# Design review: a two-helix interface on a hydrogenase maturation protease

## The target and its site

The target is a hydrogenase maturation protease from *Microbulbifer*; the sequence used may be one domain of it. Enzymes of this family trim a short tail from a hydrogenase's large subunit as that enzyme matures.

Target sequence: MTASAIISLGSRYRGDDAVGPHILDSLRAQRLSLPCCIENGGDMPQLLEDWKDRRVTLLDAVMSAEHPPGTVLRLNGLTEEVPPSLCKTSSHGLNLGEALGLARILDRLPRQLSVYAVCGCKFDIGAPLSETVRAAADRITQELLTQLAMEEGGSSCMSNR

The site is formed mostly by two stretches of target helix. One supplies M44, P45, Q46, L48 and E49; the other supplies E98, G101, L102, I105 and L106. Loop residues D43, D107 and R108 complete it. The chemistry is mixed: a greasy center of proline, leucine and isoleucine, with acids at D43, E49, E98 and D107, and a positive charge at R108.

The binder is an 81-residue minibinder.

Starting sequence: DDDDEDEEERRRRRKFRIYEAIARAILNRVTRRRLTAEELRRLMRLVRLFRDAARQLIEDEEDREEFDELIRELFRRLRQQ

Two binder helices met the target. On helix 1, K15 formed a salt bridge with target D43, and Y19 made a hydrogen bond to the same residue while resting on P45. I18 lay against E49, I22 against P45 and L48, A25 against L106, and I26 against L102 and L106. R29 formed a hydrogen bond to the backbone of I105. On helix 2, L43 contacted I105, R45 formed a salt bridge with E98, and L46, L49 and F50 covered parts of E98, L102, L94 and P45.

Every structure and every binding result below was computed; none was measured in a laboratory. Each design was compared with the incumbent, the best design up to that point.

## A25Q

The first design carried A25Q, in binder helix 1. Its predicted affinity was higher than that of the starting design, and it became the incumbent.

A25 had made only a small greasy contact with target L106. Q25 kept that contact and added hydrogen bonds to the L106 backbone and to R108. Nearby, I22 now touched R108 and A53 touched P45. A likely reason for the gain is that glutamine's polar end can form hydrogen bonds that alanine's side chain cannot.

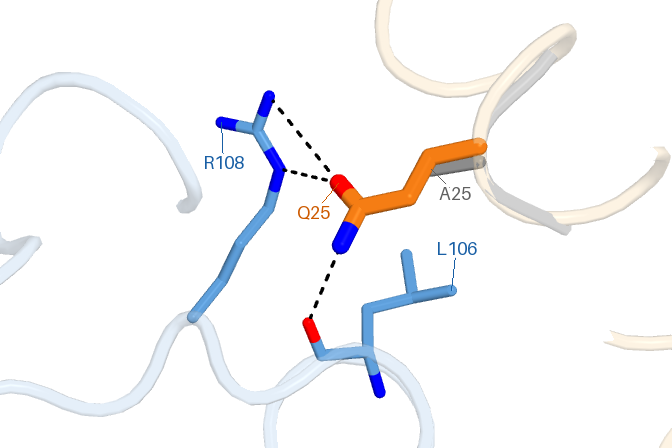
Close-up of A25Q beside target L106 and R108, with the old side chain in gray, the new one in orange and the target's residues in blue. The close-ups each come from a single predicted structure, whose polar contacts are dashed; some don't hold up in repeat predictions, and the text doesn't count them.

## R29Y + L49F

The next design joined R29Y, in helix 1, to L49F, in helix 2. It was expected to be a weaker binder, so the incumbent stayed.

R29 had formed a hydrogen bond to the backbone of target I105; Y29 lay against I105 instead. L49 had contacted L94 and E98, whereas F49 contacted L94 and P45. Q25 also lost its hydrogen bond to the L106 backbone, and L46 lost its contact with E98. The loss of polar contacts may have contributed, but the two mutations were never separated, so neither can be blamed.

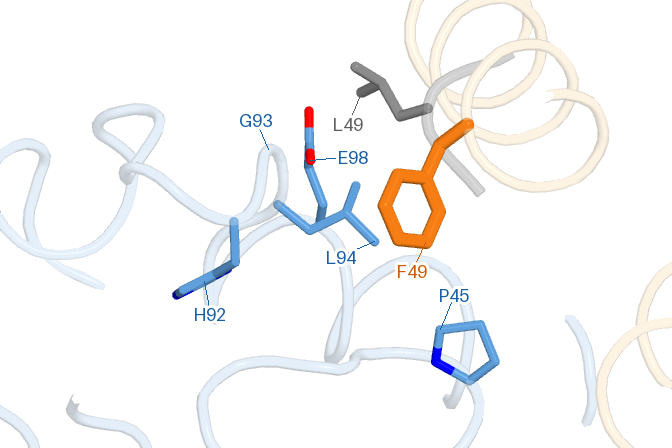
Close-up of L49F with target P45, H92, G93, L94 and E98.

## L46Y

This design changed a single residue in the middle of helix 2, L46Y. The mutation was predicted to impair binding, and the incumbent was retained.

Locally, little seemed to be missing: L46 had contacted target E98 and L102, and Y46 touched both plus G101. The losses were in helix 1, where Q25 gave up its hydrogen bond to the L106 backbone and its contact with that residue, and I22 left R108. One inference is that the bulkier tyrosine disturbed the fit between the helices and the target, costing more than its own extra contact returned.

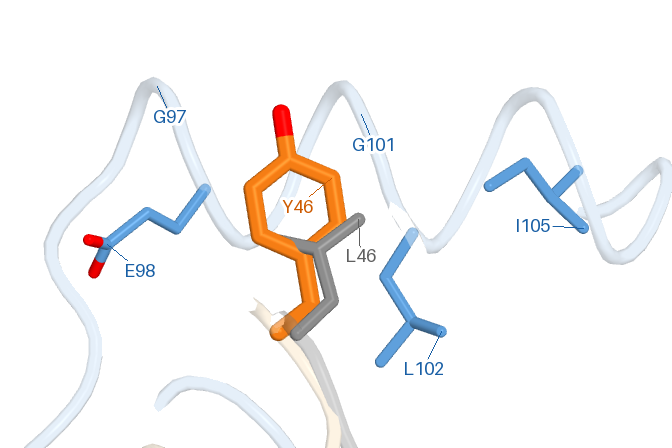
Close-up of L46Y with target G97, E98, G101, L102 and I105.

## Q25F

Here position 25 was changed again, this time by Q25F. The design was expected to be a far weaker binder, and the incumbent did not change.

In the incumbent, Q25 made hydrogen bonds to the L106 backbone and to the R108 side chain. With F25, the model could not settle on a reliable placement, so there are no new contacts to interpret. Phenylalanine's side chain cannot make those hydrogen bonds, which probably explains part of the drop.

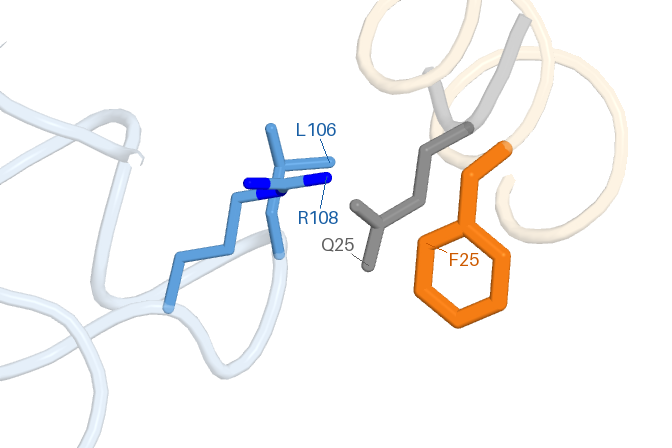
Close-up of Q25F, laid onto the earlier design's pose, with target L106 and R108.

## A54M

The following design carried A54M, in helix 2. Predicted affinity was much lower, and the incumbent remained in place.

A54 had rested against target P45. The longer M54 found no lasting contact of its own, although I22 picked up P45. Across the interface, Q25 lost its contact with L106 and its hydrogen bond to that residue's backbone, and I22 lost R108. The probable cause is size: the spot may have had no room for a larger side chain.

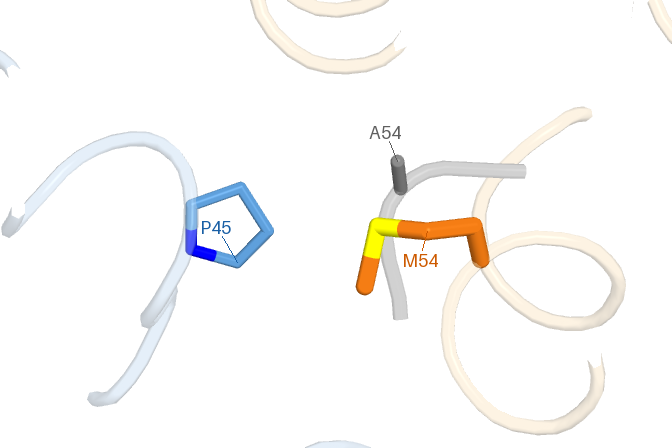
Close-up of A54M with target P45.

## K15N

The mutation in this design was K15N, in helix 1. It was predicted to impair binding severely, so the incumbent was kept.

K15 had formed a salt bridge with target D43. Asparagine is shorter and carries no charge, so it could not replace that bridge. This loss is the likeliest reason for the result, though the modelled position of N15 was too uncertain to show what it did instead.

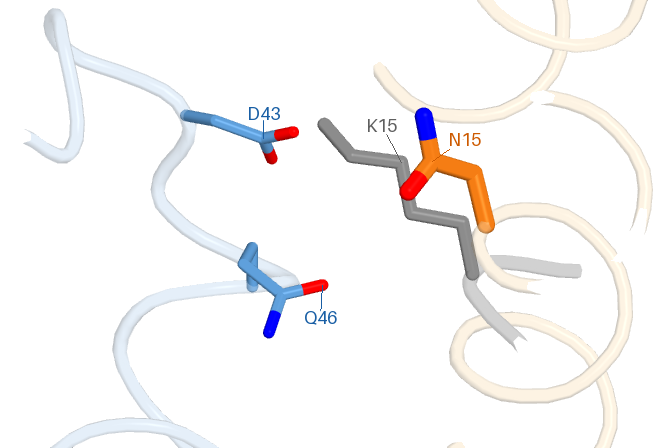
Close-up of K15N with target D43 and Q46.

## Y19L

Y19L altered another helix 1 residue. The design was expected to bind far more weakly, and the incumbent stood.

Y19 had done two jobs, making a hydrogen bond to target D43 and lying against D43, P45 and Q46. Leucine could have supplied some greasy contact, but not the hydrogen bond, which may be why it was a poor substitute. No dependable arrangement emerged for L19.

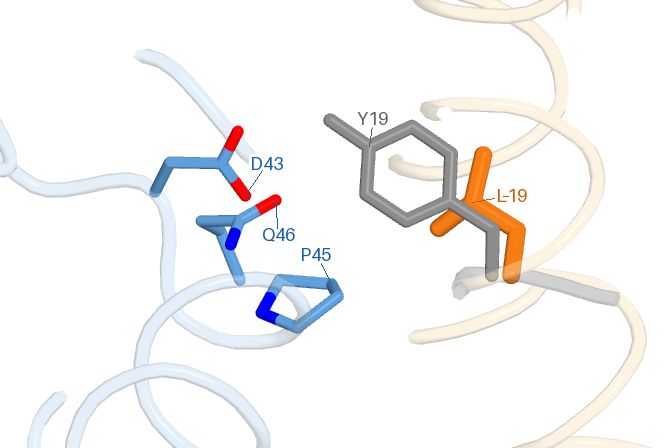
Close-up of Y19L with target D43, P45 and Q46.

## R33M

This design carried R33M, in a binder loop. Its predicted affinity was higher, and it replaced the incumbent.

The contacts do not explain the improvement. Neither R33 nor M33 had a lasting contact with the target, and the one change recorded elsewhere was a loss, with I22 no longer touching R108.

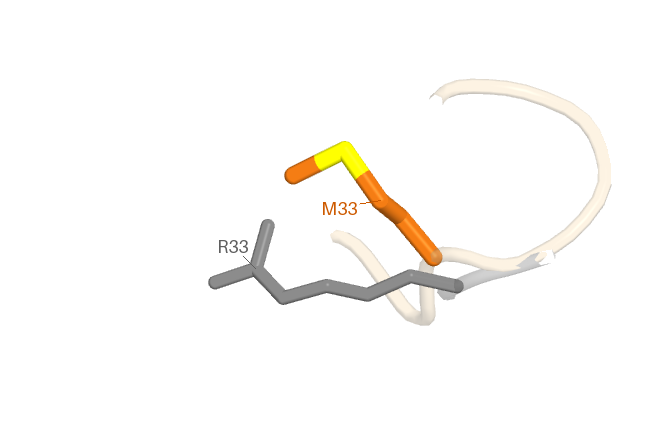
Close-up of R33M, with no target residue close enough to be drawn.

## I18V

In the next design, I18V trimmed a side chain in helix 1. It was expected to be a stronger binder than the incumbent, and took its place.

I18 had rested against target E49. V18 kept that contact and also met Q46. The smaller, still greasy side chain may simply have fitted better here, though the gain of one contact is modest evidence.

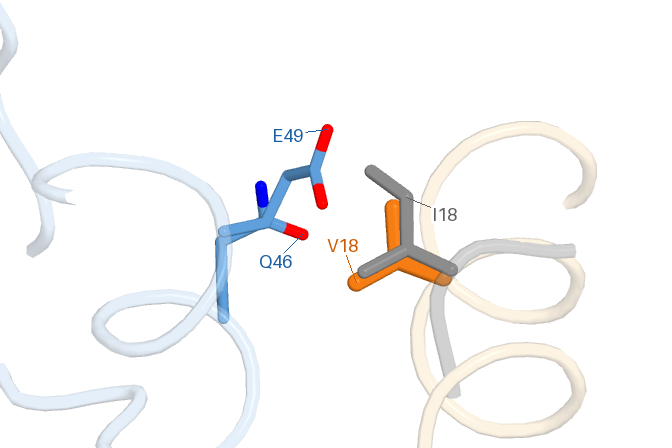
Close-up of I18V with target Q46 and E49.

## D4P

D4P introduced a proline near the start of helix 1. Predicted affinity was essentially unchanged, and the incumbent was not replaced.

Neither D4 nor P4 had a lasting contact with the target. Proline can disrupt helices, but no such cost was visible in the prediction at this position.

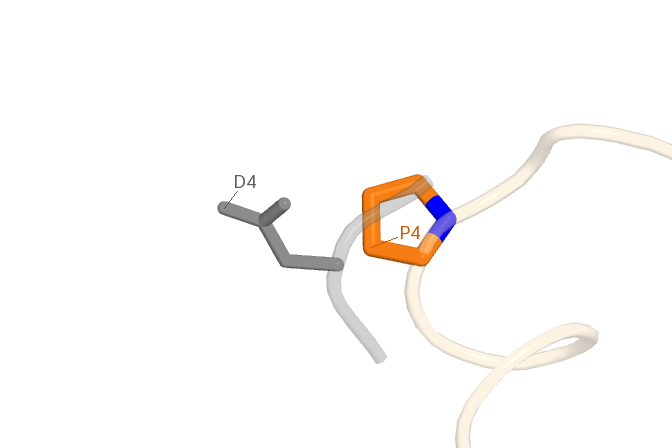
Close-up of D4P, with no target residue close enough to be drawn.

## Q25E

This design returned to position 25 with Q25E. It was predicted to bind about as well as the incumbent, which was therefore kept.

Q25 had made hydrogen bonds to the L106 backbone and to R108, along with contacts to both residues. E25 gave these up for a salt bridge with R108, while binder R29 gained a hydrogen bond to the L106 backbone. The opposite charges of glutamate and arginine plausibly compensated for what glutamine had provided.

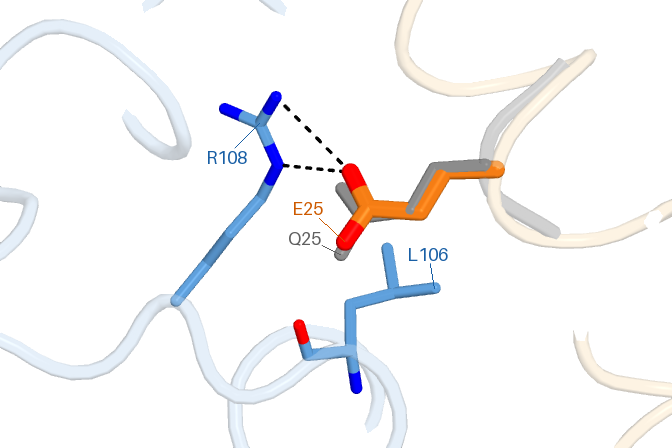
Close-up of Q25E with target L106 and R108.

## L43D + Q56E

Two helix 2 mutations came together here, L43D and Q56E. The design was expected to be a far weaker binder, leaving the incumbent as it was.

L43 had rested against target I105, while Q56 had only grazed H92. Neither replacement was placed with confidence. Putting a charged aspartate against greasy I105 is a plausible source of trouble, but the pair was not split, so the share owed to each mutation is unknown.

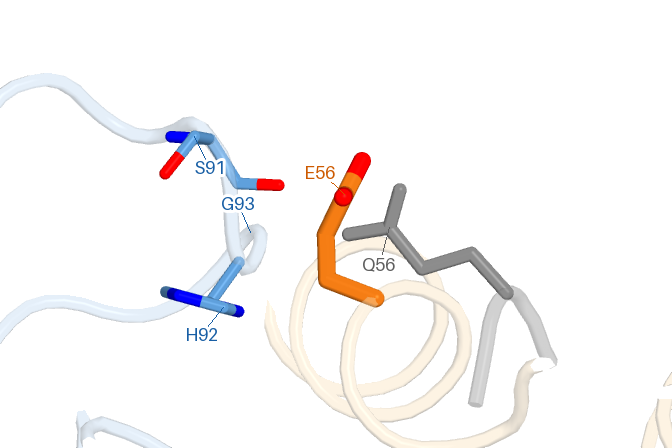
Close-up of Q56E, laid onto the earlier design's pose, with target S91, H92 and G93.

## L46R

Position 46 in helix 2 was revisited with L46R. Predicted affinity fell sharply, and the incumbent held.

L46 had contacted target E98, G101 and L102. An arginine might have been drawn to the acid at E98, yet no trustworthy pose resulted. The likely difficulty is that its charge was poorly suited to a position occupied by a greasy side chain beside L102.

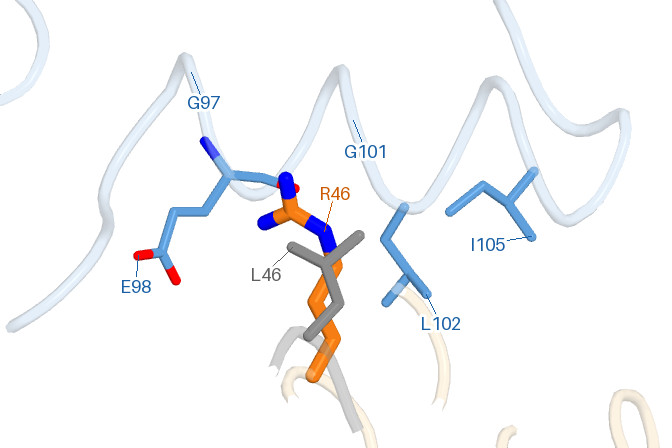
Close-up of L46R with target G97, E98, G101, L102 and I105.

## R42L + F50M

This design combined R42L and F50M, both in helix 2. The pair was predicted to improve binding, and the design became the incumbent.

R42 had hardly met the target, making only a marginal contact with G101. L42 lay across E98, G101, L102 and I105. F50 had touched P45 and L102; M50 kept only P45. Around them, K15, I22 and E39 gained contacts with D43, P45 and I105 respectively, while L46 and L49 lost E98 and A53 lost P45. The new greasy contacts of L42 offer a reasonable explanation, but F50M was never tested alone, so its part is uncertain.

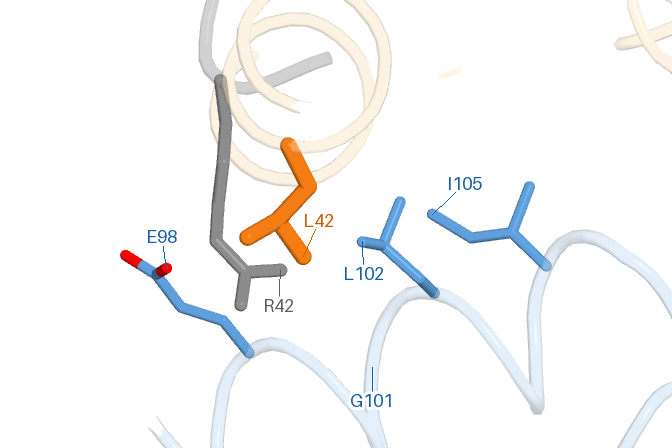
Close-up of R42L, with the old binder laid onto the new pose, and target E98, G101, L102 and I105.

## Q25I + L42H

The next design paired Q25I in helix 1 with L42H in helix 2. It was expected to be a weaker binder, and the incumbent was retained.

I25 still touched target L106 and R108 but lost both of Q25's hydrogen bonds. H42 gained a hydrogen bond to E98 while giving up contact with G101 and I105. Elsewhere, L46 gained M44 and I22 lost L48. Losing polar contacts at one position and greasy ones at the other could both have mattered; the design does not show which counted more.

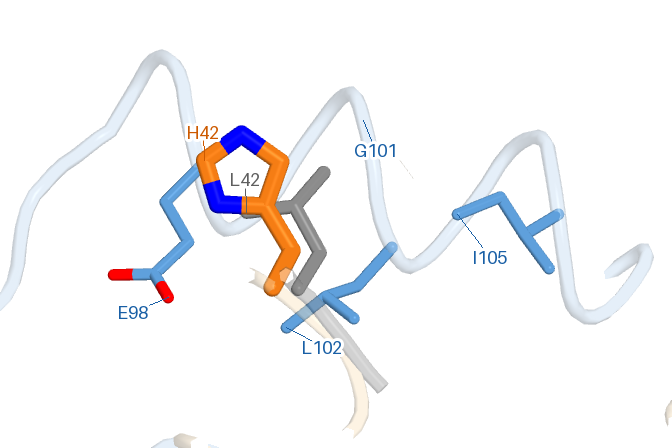
Close-up of L42H with target E98, G101, L102 and I105.

## D1G

D1G changed the binder's first residue, in a loop. Predicted affinity was about the same, so the incumbent was left in place.

Neither D1 nor G1 had a lasting contact with the target. I22 lost its contact with L48, but that shift came with no clear change in the predicted outcome.

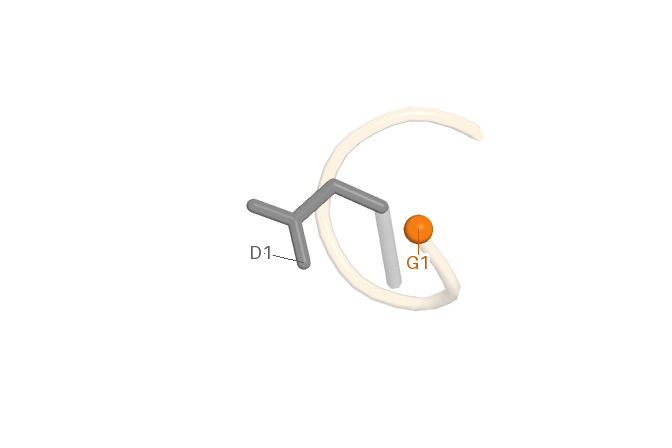
Close-up of D1G, with no target residue close enough to be drawn.

## The final design

The best design overall was the one that introduced R42L + F50M on top of A25Q, R33M and I18V. Its predicted affinity was far higher than that of the starting design, and its interface was modelled with confidence.

Final sequence: DDDDEDEEERRRRRKFRVYEAIARQILNRVTRMRLTAEELRLLMRLVRLMRDAARQLIEDEEDREEFDELIRELFRRLRQQ

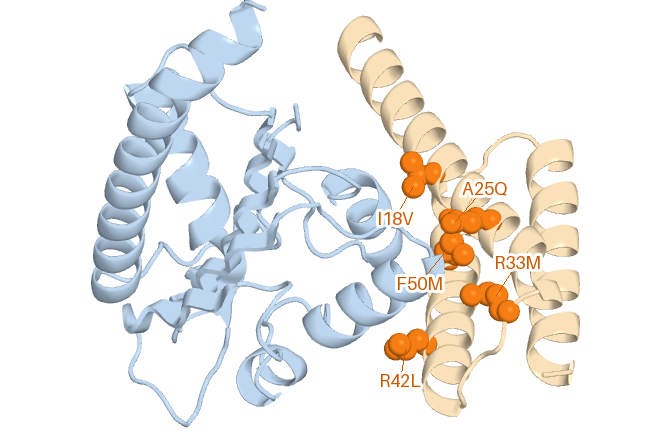
The whole final complex, with the target in pale blue, the binder in pale orange and the side chains that differ from the start as orange spheres.

## What this target wants from a binder

The predictions favor a greasy center with well-placed polar partners around it. Near target D43, they favor keeping K15 and Y19: a positive charge for the acid, and an aromatic side chain that can also form a hydrogen bond. N15 and L19 each came out far worse.

At position 25, the better choices were side chains able to pair with R108. Glutamine and glutamate were predicted to be about equal, alanine was worse than glutamine, and phenylalanine was much worse. Isoleucine also appeared in a weaker design, but alongside L42H.

Facing L102 and I105, helix 2 is best served by leucines. At position 46, leucine outranked tyrosine and, by a wider margin, arginine. Leucine at 42 and 43 is also favored, with less certainty, because every mutation tested there came with another. R45, paired with E98 in the final model, was never varied, so its importance is untested.

Size needs care. Valine was preferred to isoleucine at 18, beside Q46 and E49, and alanine to methionine at 54, near P45. Methionine at 50 belongs to the best design, but its own effect is unknown, as are the separate effects of R29Y and L49F.

Away from the interface, changes at positions 1 and 4 made little predicted difference, yet R33M helped without touching the target. Distant positions may therefore merit testing, even when the contacts offer no reason to expect a gain.